Q: The target is an antibiotic biosynthesis monooxygenase from Planctomycetaceae.

Target sequence: MIYVNVLLTVREAADVPEIRQLLQKQGELSRAEPGCLRFEVYQSKNDSKVFILNEHWESQTALDAHRLAEAYTTIYVPRVLPRVDRVPHPSGLVQ

Starting nanobody, numbered sequentially along the chain: QVQLQESGGGLVQAGGSLRLSCAASGNIDSAYDMGWYRQAPGKEREFVAAIFSLGITTYADSVKGRFTISRDNAKNTVYLQMNSLKPEDTAVYYCASMATSYWGQGTQVTVSS

Backbone model:
């Protein structure tokens, strides 16, 4: 099980509506990918520029495949990443 | 963690060429997903090109046919060959590793008419 929590901060407030729509589409596509066990997108209620991606992948193979898939290569990389500051947190589950 | 070092920027006349390099050091699984972005004064940062683990590449429409991204896995280095440069290509160019989200400090490309 691979856990990734990603903090995204949109750089320009005017971009927030478009980034939200792009992240919604990215989530829809990612959840349909083999080995994606969770892909949830949260927008902070305290700061509308802040988004959190909560990702669960079955294996490193599934995560590697995600990085070749439509959501990542056609939405995230070319359209989201230029307009956000990204801080990924690969994570271990604390139980 | 990974560190990224861009080089190869400079001043060039319109129609000229430059090759940018992005050398990665540290934790090197970043050799799979690398990209170039650029930011001109007063404009938002924009996507230029990316190369993925199977050698799949993608380009912004504005640079297709003029720019080529490539990778030398032995050197952990990604290149951006920039041909037929135009004044609108003037920007700070950043490389990025998508696996780790580290960005380089950028290299200035200035294209004069």
């Amino acid at each position: 099980m691979i856990y990734v929590n990603v903090l995204l901060t949109v750089r320009e407030a005017a971009d927030v509506p478009e980034i939200r729509q792009l992240l919604q589409k990215q989530g829809e596509l990612s959840r349909a990918e083999p080995g994606c066990l969770r892909f949830e997108v949260y927008q902070s209620k305290n700061d509308s520029k802040v988004f959190i991606l909560n990702e669960h992948w079955e294996s490193q193979t599934a995560l590697d495949a995600h990085r070749l898939a439509e959501a990542y290569t056609t939405i995230y990389v070319p359209r989201v990443l230029p307009r956000v500051d990204r801080v990924p947190h690969p994570s271990g589950l604390v139980q | 963690q990974v560190q990224l070092q861009e080089s190869g920027g400079g001043l060039v006349q319109a129609g000229g060429s430059l090759r940018l390099s992005c050398a990665a050091s540290g934790n090197i699984d970043s050799a799979y997903d690398m990209g170039w972005y650029r930011q001109a004064p007063g404009k938002e940062r924009e996507f230029v090109a990316a190369i993925f683990s199977l050698g799949i590449t993608t380009y912004a429409d504005s640079v297709k046919g003029r720019f080529t991204i490539s990778r030398d896995n032995a050197k952990n280095t990604v290149y951006l060959q920039m041909n037929s440069l135009k004044p609108e290509d003037t920007a700070v160019y950043y490389c990025a590793s998508m696996a780790t989200s580290y960005w380089g400090q950028g290299t200035q490309v200035t294209v004069s008419s």

A: All structures and outcomes here are computed rather than measured, with each effect inferred by comparing the scores of predicted interfaces.

Q: What does S53H+L54V do in the binder's CDR2?

A: Predicted affinity is about the same, so the starting design remains the running best. S53 only grazes the target's L68, whereas histidine rests against both L68 and D64 and hydrogen bonds to the D64 backbone. Valine at 54 keeps the contact that leucine makes with L68, and the binder's F52 now touches that residue too. These extra contacts bring no net benefit.

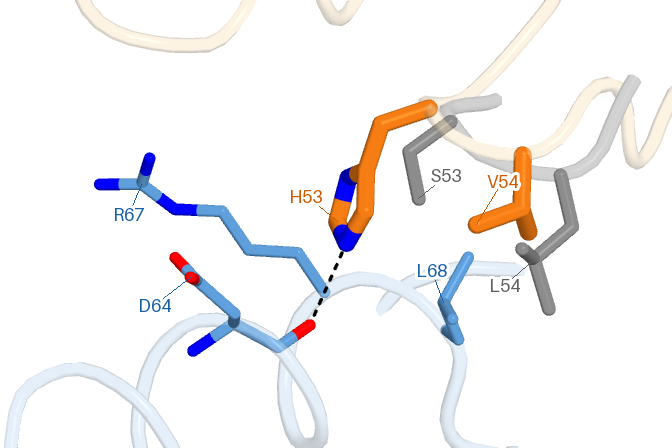
S53H+L54V near the target's D64, R67 and L68, with old side chains in gray, new ones in orange and target residues in blue. Dashes in these pictures mark polar contacts in a single prediction; some don't hold up in repeat predictions, and the text doesn't count them.

Q: And S53L alone?

A: This mutant is level with the running best by the score and is not kept. Leucine turns serine's glancing contact with the target's L68 into real packing. Two leucines are chemically well matched, but covering L68 from this position seems to add little.

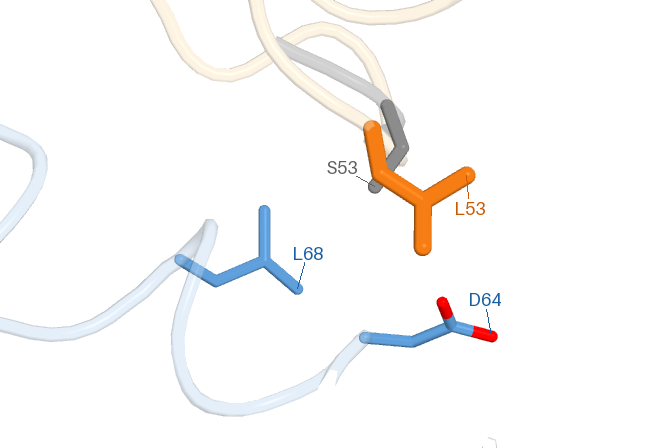
S53L beside the target's D64 and L68.

Q: What about S53D+L54V?

A: Predicted affinity is far lower. Both original residues touch the target's L68, serine only lightly, but the mutant has no reliable binding pose from which to read new contacts. Since L54V is tolerated alongside histidine, suspicion falls on the aspartate. Its negative charge would sit near the target's D64, so repulsion is a plausible cause.

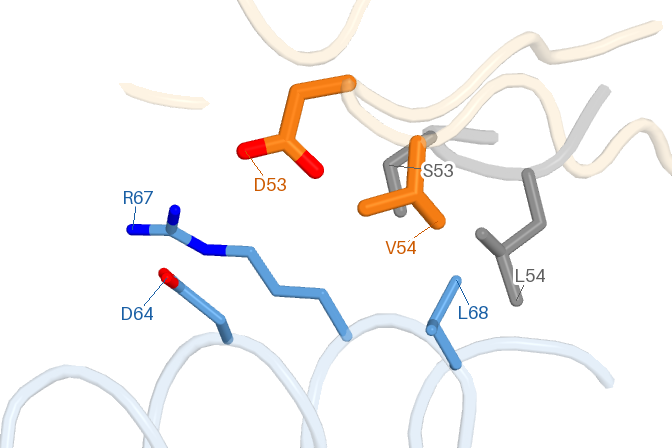
S53D+L54V with the target's D64, R67 and L68.

Q: How does A99I+S101G in CDR3 fare?

A: It is superior by the score and becomes the running best. A99 hardly reaches the target's R67 and Y72, while the larger isoleucine packs against R67. Arginine has a hydrocarbon stretch beneath its charged tip, which can suit a nonpolar partner. Position 101 only brushes the target's R86 and P88, as either serine or glycine. The new packing is the visible difference, but glycine could also alter the loop's shape, so the gain belongs to the pair.

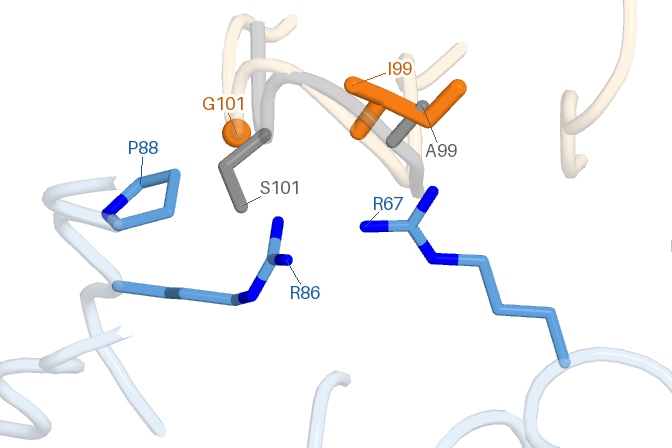
A99I+S101G with the target's R67, R86 and P88.

Q: With those two in place, what does F52P do?

A: The mutant is far inferior by the score and is discarded. In the running best, this CDR2 phenylalanine lies against the target's L68, Y72, T73 and V77, a largely nonpolar patch. With proline, the binder cannot be placed with confidence. Proline offers much less surface and constrains the backbone, and either could undermine the fit.

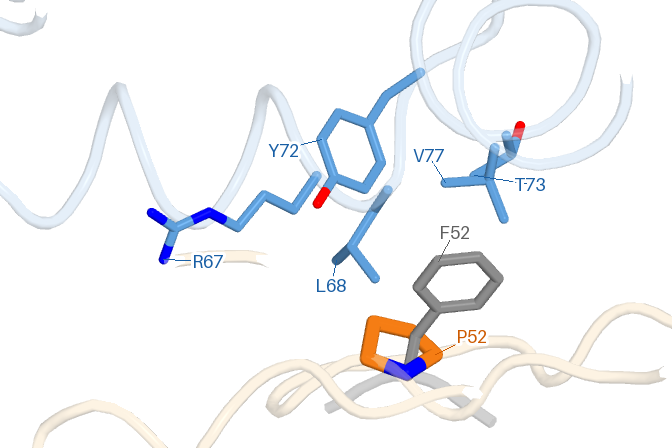
F52P among the target's R67, L68, Y72, T73 and V77.

Q: What happens with D33E+F52T?

A: Predicted affinity falls a long way, and no dependable pose emerges. D33, in CDR1, has only marginal contact with the target's R67 and Y72, and glutamate preserves its charge. Threonine is the more drastic change, putting a small polar group where a broad ring covers the target's patch. That makes it the likelier cause, though this mutant cannot separate the two.

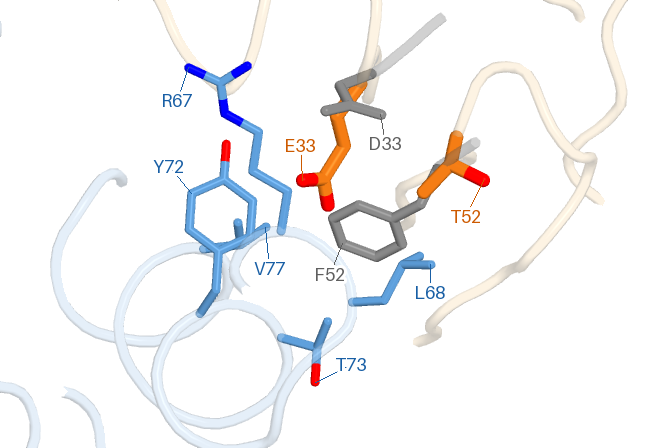
D33E+F52T laid onto the earlier design's pose, with the target's R67, L68, Y72, T73 and V77.

Q: And F52L+L54P?

A: By the score it is much inferior to the running best, which stands. Of the target residues that phenylalanine covers, leucine holds only T73, giving up L68, Y72 and V77. Proline at 54 packs on L68, which L54 only skims in the running best. Nonpolar character alone may be insufficient at 52, although proline could also be distorting CDR2.

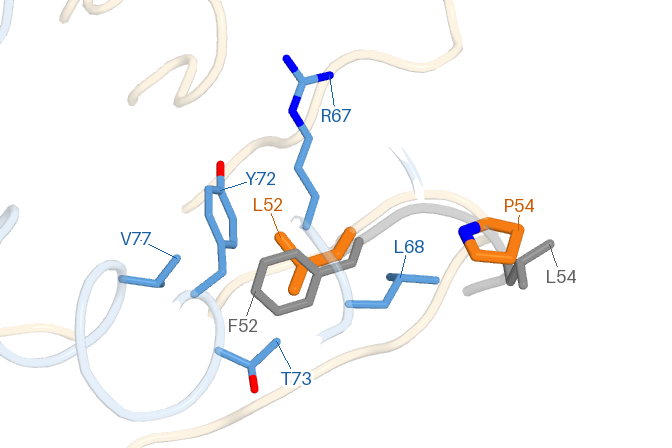
F52L+L54P with the target's R67, L68, Y72, T73 and V77.

Q: What does M98L do in CDR3?

A: Predicted affinity is higher, and this mutant takes over as the running best. Like methionine, leucine packs on the target's V77 and makes a backbone hydrogen bond with R86. The model also shows a new backbone hydrogen bond to the target's Y72. Leucine is branched and less flexible than methionine, so it may seat the loop more firmly while preserving the nonpolar contact.

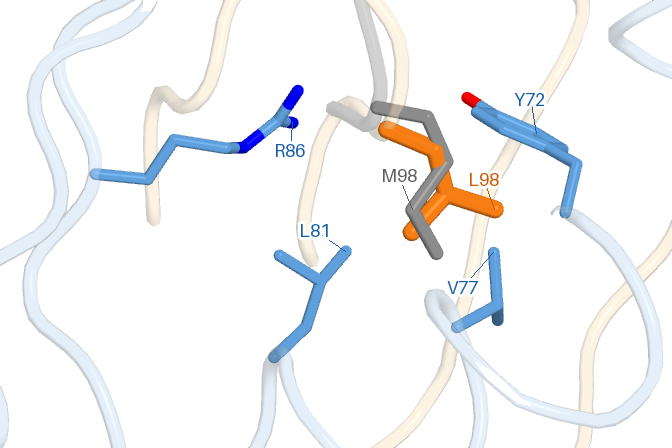
M98L with the target's Y72, V77, L81 and R86.

Q: How about I56K in CDR2?

A: The mutant is superior by the score, so K56 is carried forward with L98, I99 and G101. Isoleucine scarcely meets the target's L68, whereas lysine lies against both L68 and T73. No salt bridge appears. The benefit probably comes from reach, since lysine's long hydrocarbon chain can run along the surface while its charged end stays in water.

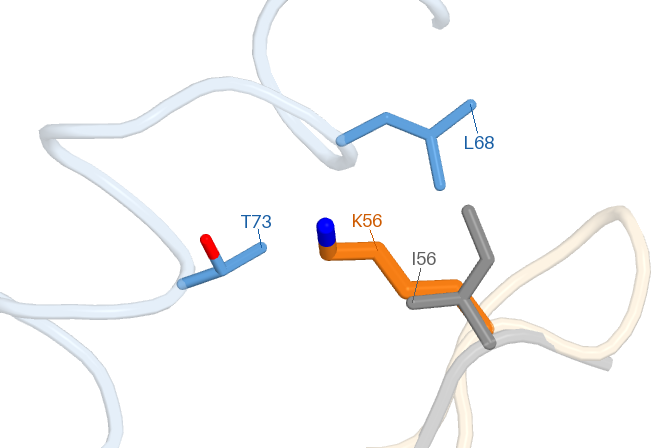
I56K beside the target's L68 and T73.

Q: What is the effect of F52N?

A: Predicted affinity is much lower, and the mutation is dropped. Asparagine touches the target's L68 but gives up the ring's contacts with Y72, T73 and V77. The changes spread further: the binder's K56 leaves T73, and its framework R45 loses a hydrogen bond to the backbone of the target's P82. The binder's I99 gains a backbone hydrogen bond to R86, which does not compensate. This suggests that the ring at 52 helps position the whole binder.

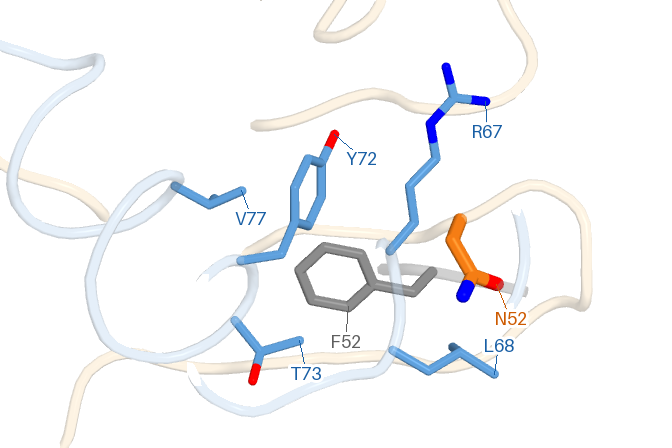
F52N with the target's R67, L68, Y72, T73 and V77.

Q: And K56S?

A: It comes out far inferior by the score, so lysine stays. Serine loses the packing on the target's T73 and keeps only a faint contact with L68. Isoleucine also falls short of that surface, so all three residues fit the idea that position 56 needs length.

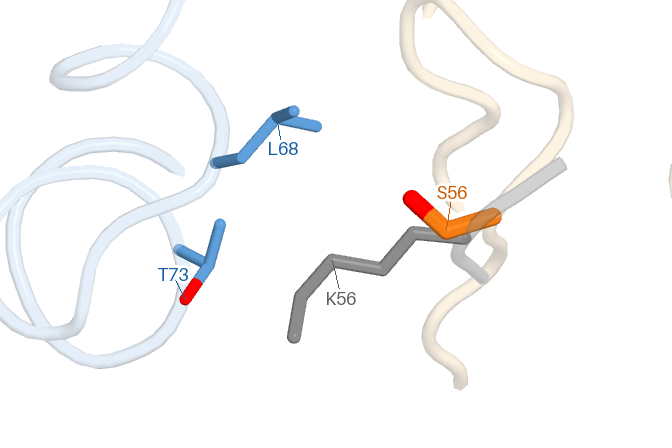
K56S beside the target's L68 and T73.

Q: What does A50L do?

A: This CDR2 mutant has far lower predicted affinity and is set aside. Alanine just grazes the target's V77, and with leucine there is no trustworthy pose. A light contact need not mean spare room: the larger side chain may crowd V77 or the binder's own neighbouring residues.

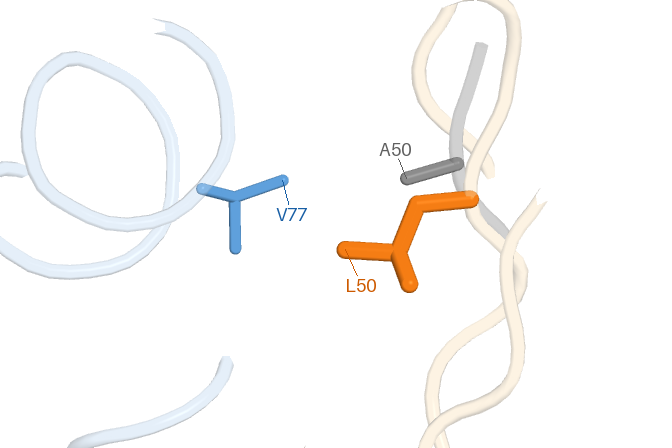
A50L near the target's V77.

Q: What about T58S?

A: The score is essentially unchanged, and the running best keeps threonine. Either side chain makes only a glancing contact with the target's T73. Serine retains the hydroxyl and drops a methyl group that appears to do little at this edge of CDR2.

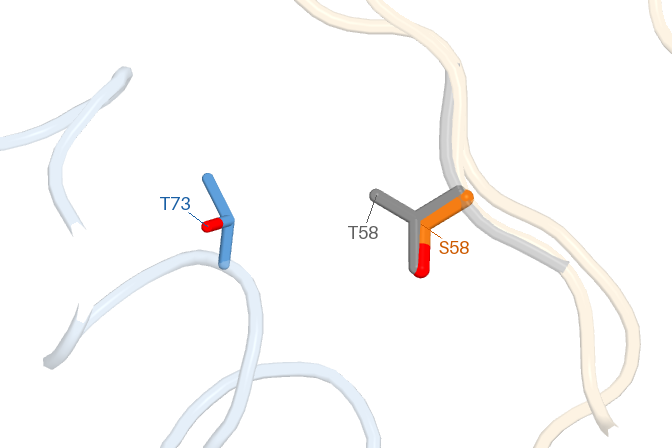
T58S near the target's T73.

Q: How does A50V compare with the running best?

A: It is inferior by the score, by a wide margin, and is not kept. Valine packs on the target's V77, which alanine hardly touches. The binder's F52 gains contact with the target's L68, while K56 trades its packing on T73 for a hydrogen bond to the L68 backbone. These contacts alone do not explain so large a loss. Taken with the leucine result, it suggests that added bulk at 50 disturbs how CDR2 sits.

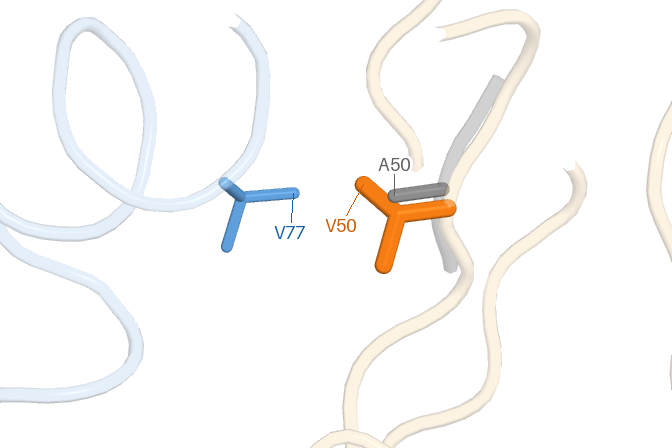
A50V near the target's V77.

Q: And G55D?

A: Predicted affinity holds about steady, so the running best is unchanged. Neither glycine nor aspartate at this CDR2 position makes lasting contact with the target. Nearby, the binder's K56 gains a hydrogen bond to the backbone of the target's L68, while L54 loses its packing on that residue. The two shifts may offset each other.

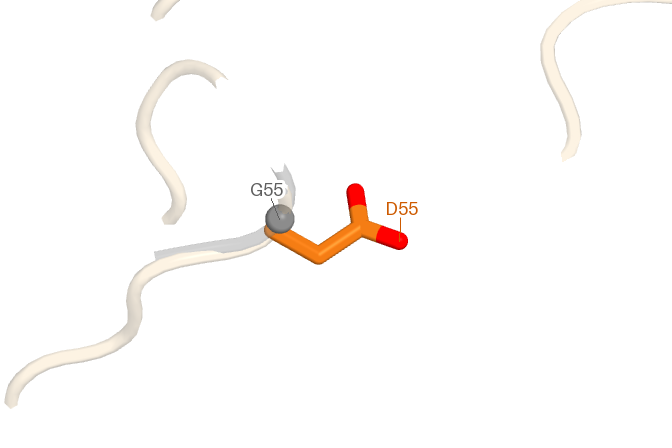
G55D, with no target residue close enough to be drawn.

Q: What does D33E+F52Y do?

A: It ties with the running best by the score and is not adopted. Tyrosine covers the target's Y72, T73 and V77 just as phenylalanine does. Glutamate still brushes R67 but no longer Y72, and the binder's S97 picks up a backbone hydrogen bond to the target's R86. Since D33E is tolerated here, the loss with D33E+F52T more likely comes from the threonine. An aromatic ring appears to be what position 52 needs.

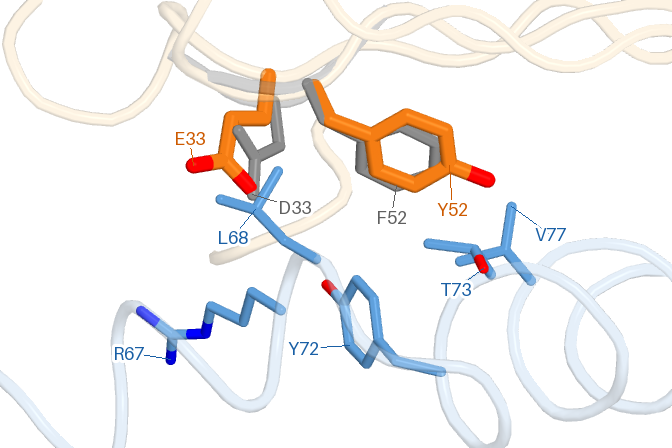
D33E+F52Y with the target's R67, L68, Y72, T73 and V77.

Q: What happens with D33S+I99G?

A: Predicted affinity drops sharply, and the pair is rejected. In the running best, I99 packs on the target's R67, and D33 lightly touches R67 and Y72. The mutant has no convincing pose. Glycine removes the packing side chain and may loosen CDR3, while serine removes a negative charge near the arginine. Either or both could be responsible.

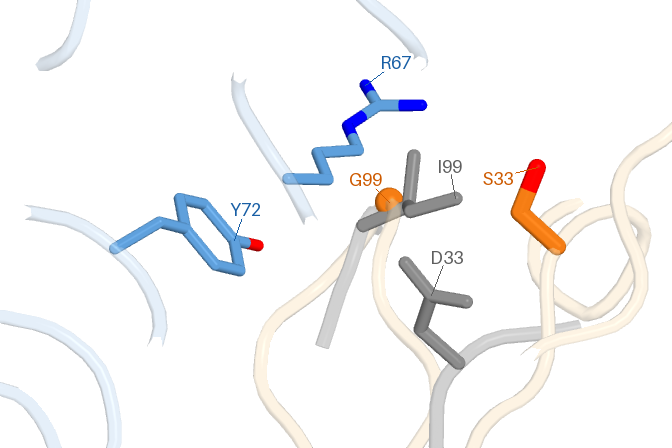
D33S+I99G with the target's R67 and Y72.

Q: And S53K?

A: By the score it is neither superior nor inferior, so serine stays. In place of serine's slight contact with the target's L68, lysine forms a salt bridge with D64. Exposed salt bridges often yield little, because both charges already interact well with water. As with histidine and leucine here, a new contact does not translate into a gain.

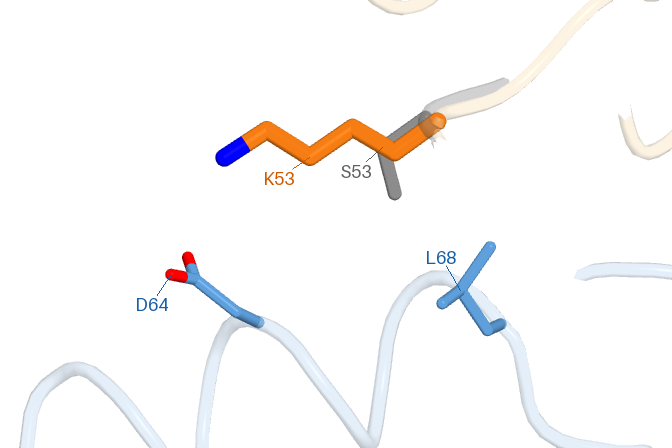
S53K with the target's D64 and L68.

Q: Which design is best overall?

A: The one carrying I56K+M98L+A99I+S101G, whose predicted affinity is far higher than that of the starting design and whose interface is modelled with confidence.

Final sequence: QVQLQESGGGLVQAGGSLRLSCAASGNIDSAYDMGWYRQAPGKEREFVAAIFSLGKTTYADSVKGRFTISRDNAKNTVYLQMNSLKPEDTAVYYCASLITGYWGQGTQVTVSS

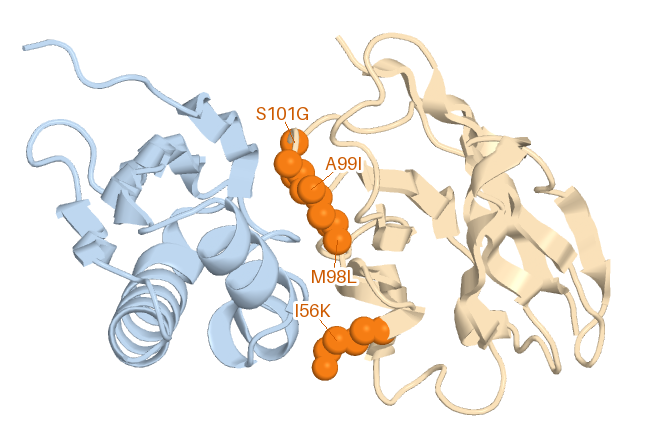
The whole final complex, with the target in pale blue, the binder in pale orange and side chains that differ from the start as orange spheres.

Q: What does this target want from a binder?

A: The predictions favor covering the target's helical residues R67, L68, Y72 and T73, together with the loop residue V77. In CDR2, that means an aromatic ring at 52, either phenylalanine or tyrosine, lying on Y72, T73 and V77. They also favor a long side chain such as lysine at 56 to span L68 and T73, while L54 adds contact with L68. In CDR3, they favor leucine at 98, which packs on the target's V77 and makes a backbone hydrogen bond with R86. Isoleucine at 99 rests on R67, though its benefit is seen only together with glycine at 101.

The binder's framework carries the rest of the modelled interface. Y37 hydrogen bonds to the backbone of the target's V77 and packs on P82, and F47 lies against V77 and P78. R45 packs on the target's R11 and P82 and hydrogen bonds to the backbones of P82 and V84. Like charges sit close in two places, the binder's R45 by the target's R11 and the binder's E44 by the target's D15, but no mutant tests these framework positions.

On the binder, the predictions argue against losing the ring at 52, shortening 56, enlarging A50, or stripping D33 and I99 together. Aspartate at 53, near the target's D64, is probably also best avoided. The other changes at 53, and those at 55 and 58, are tolerated but bring no predicted gain.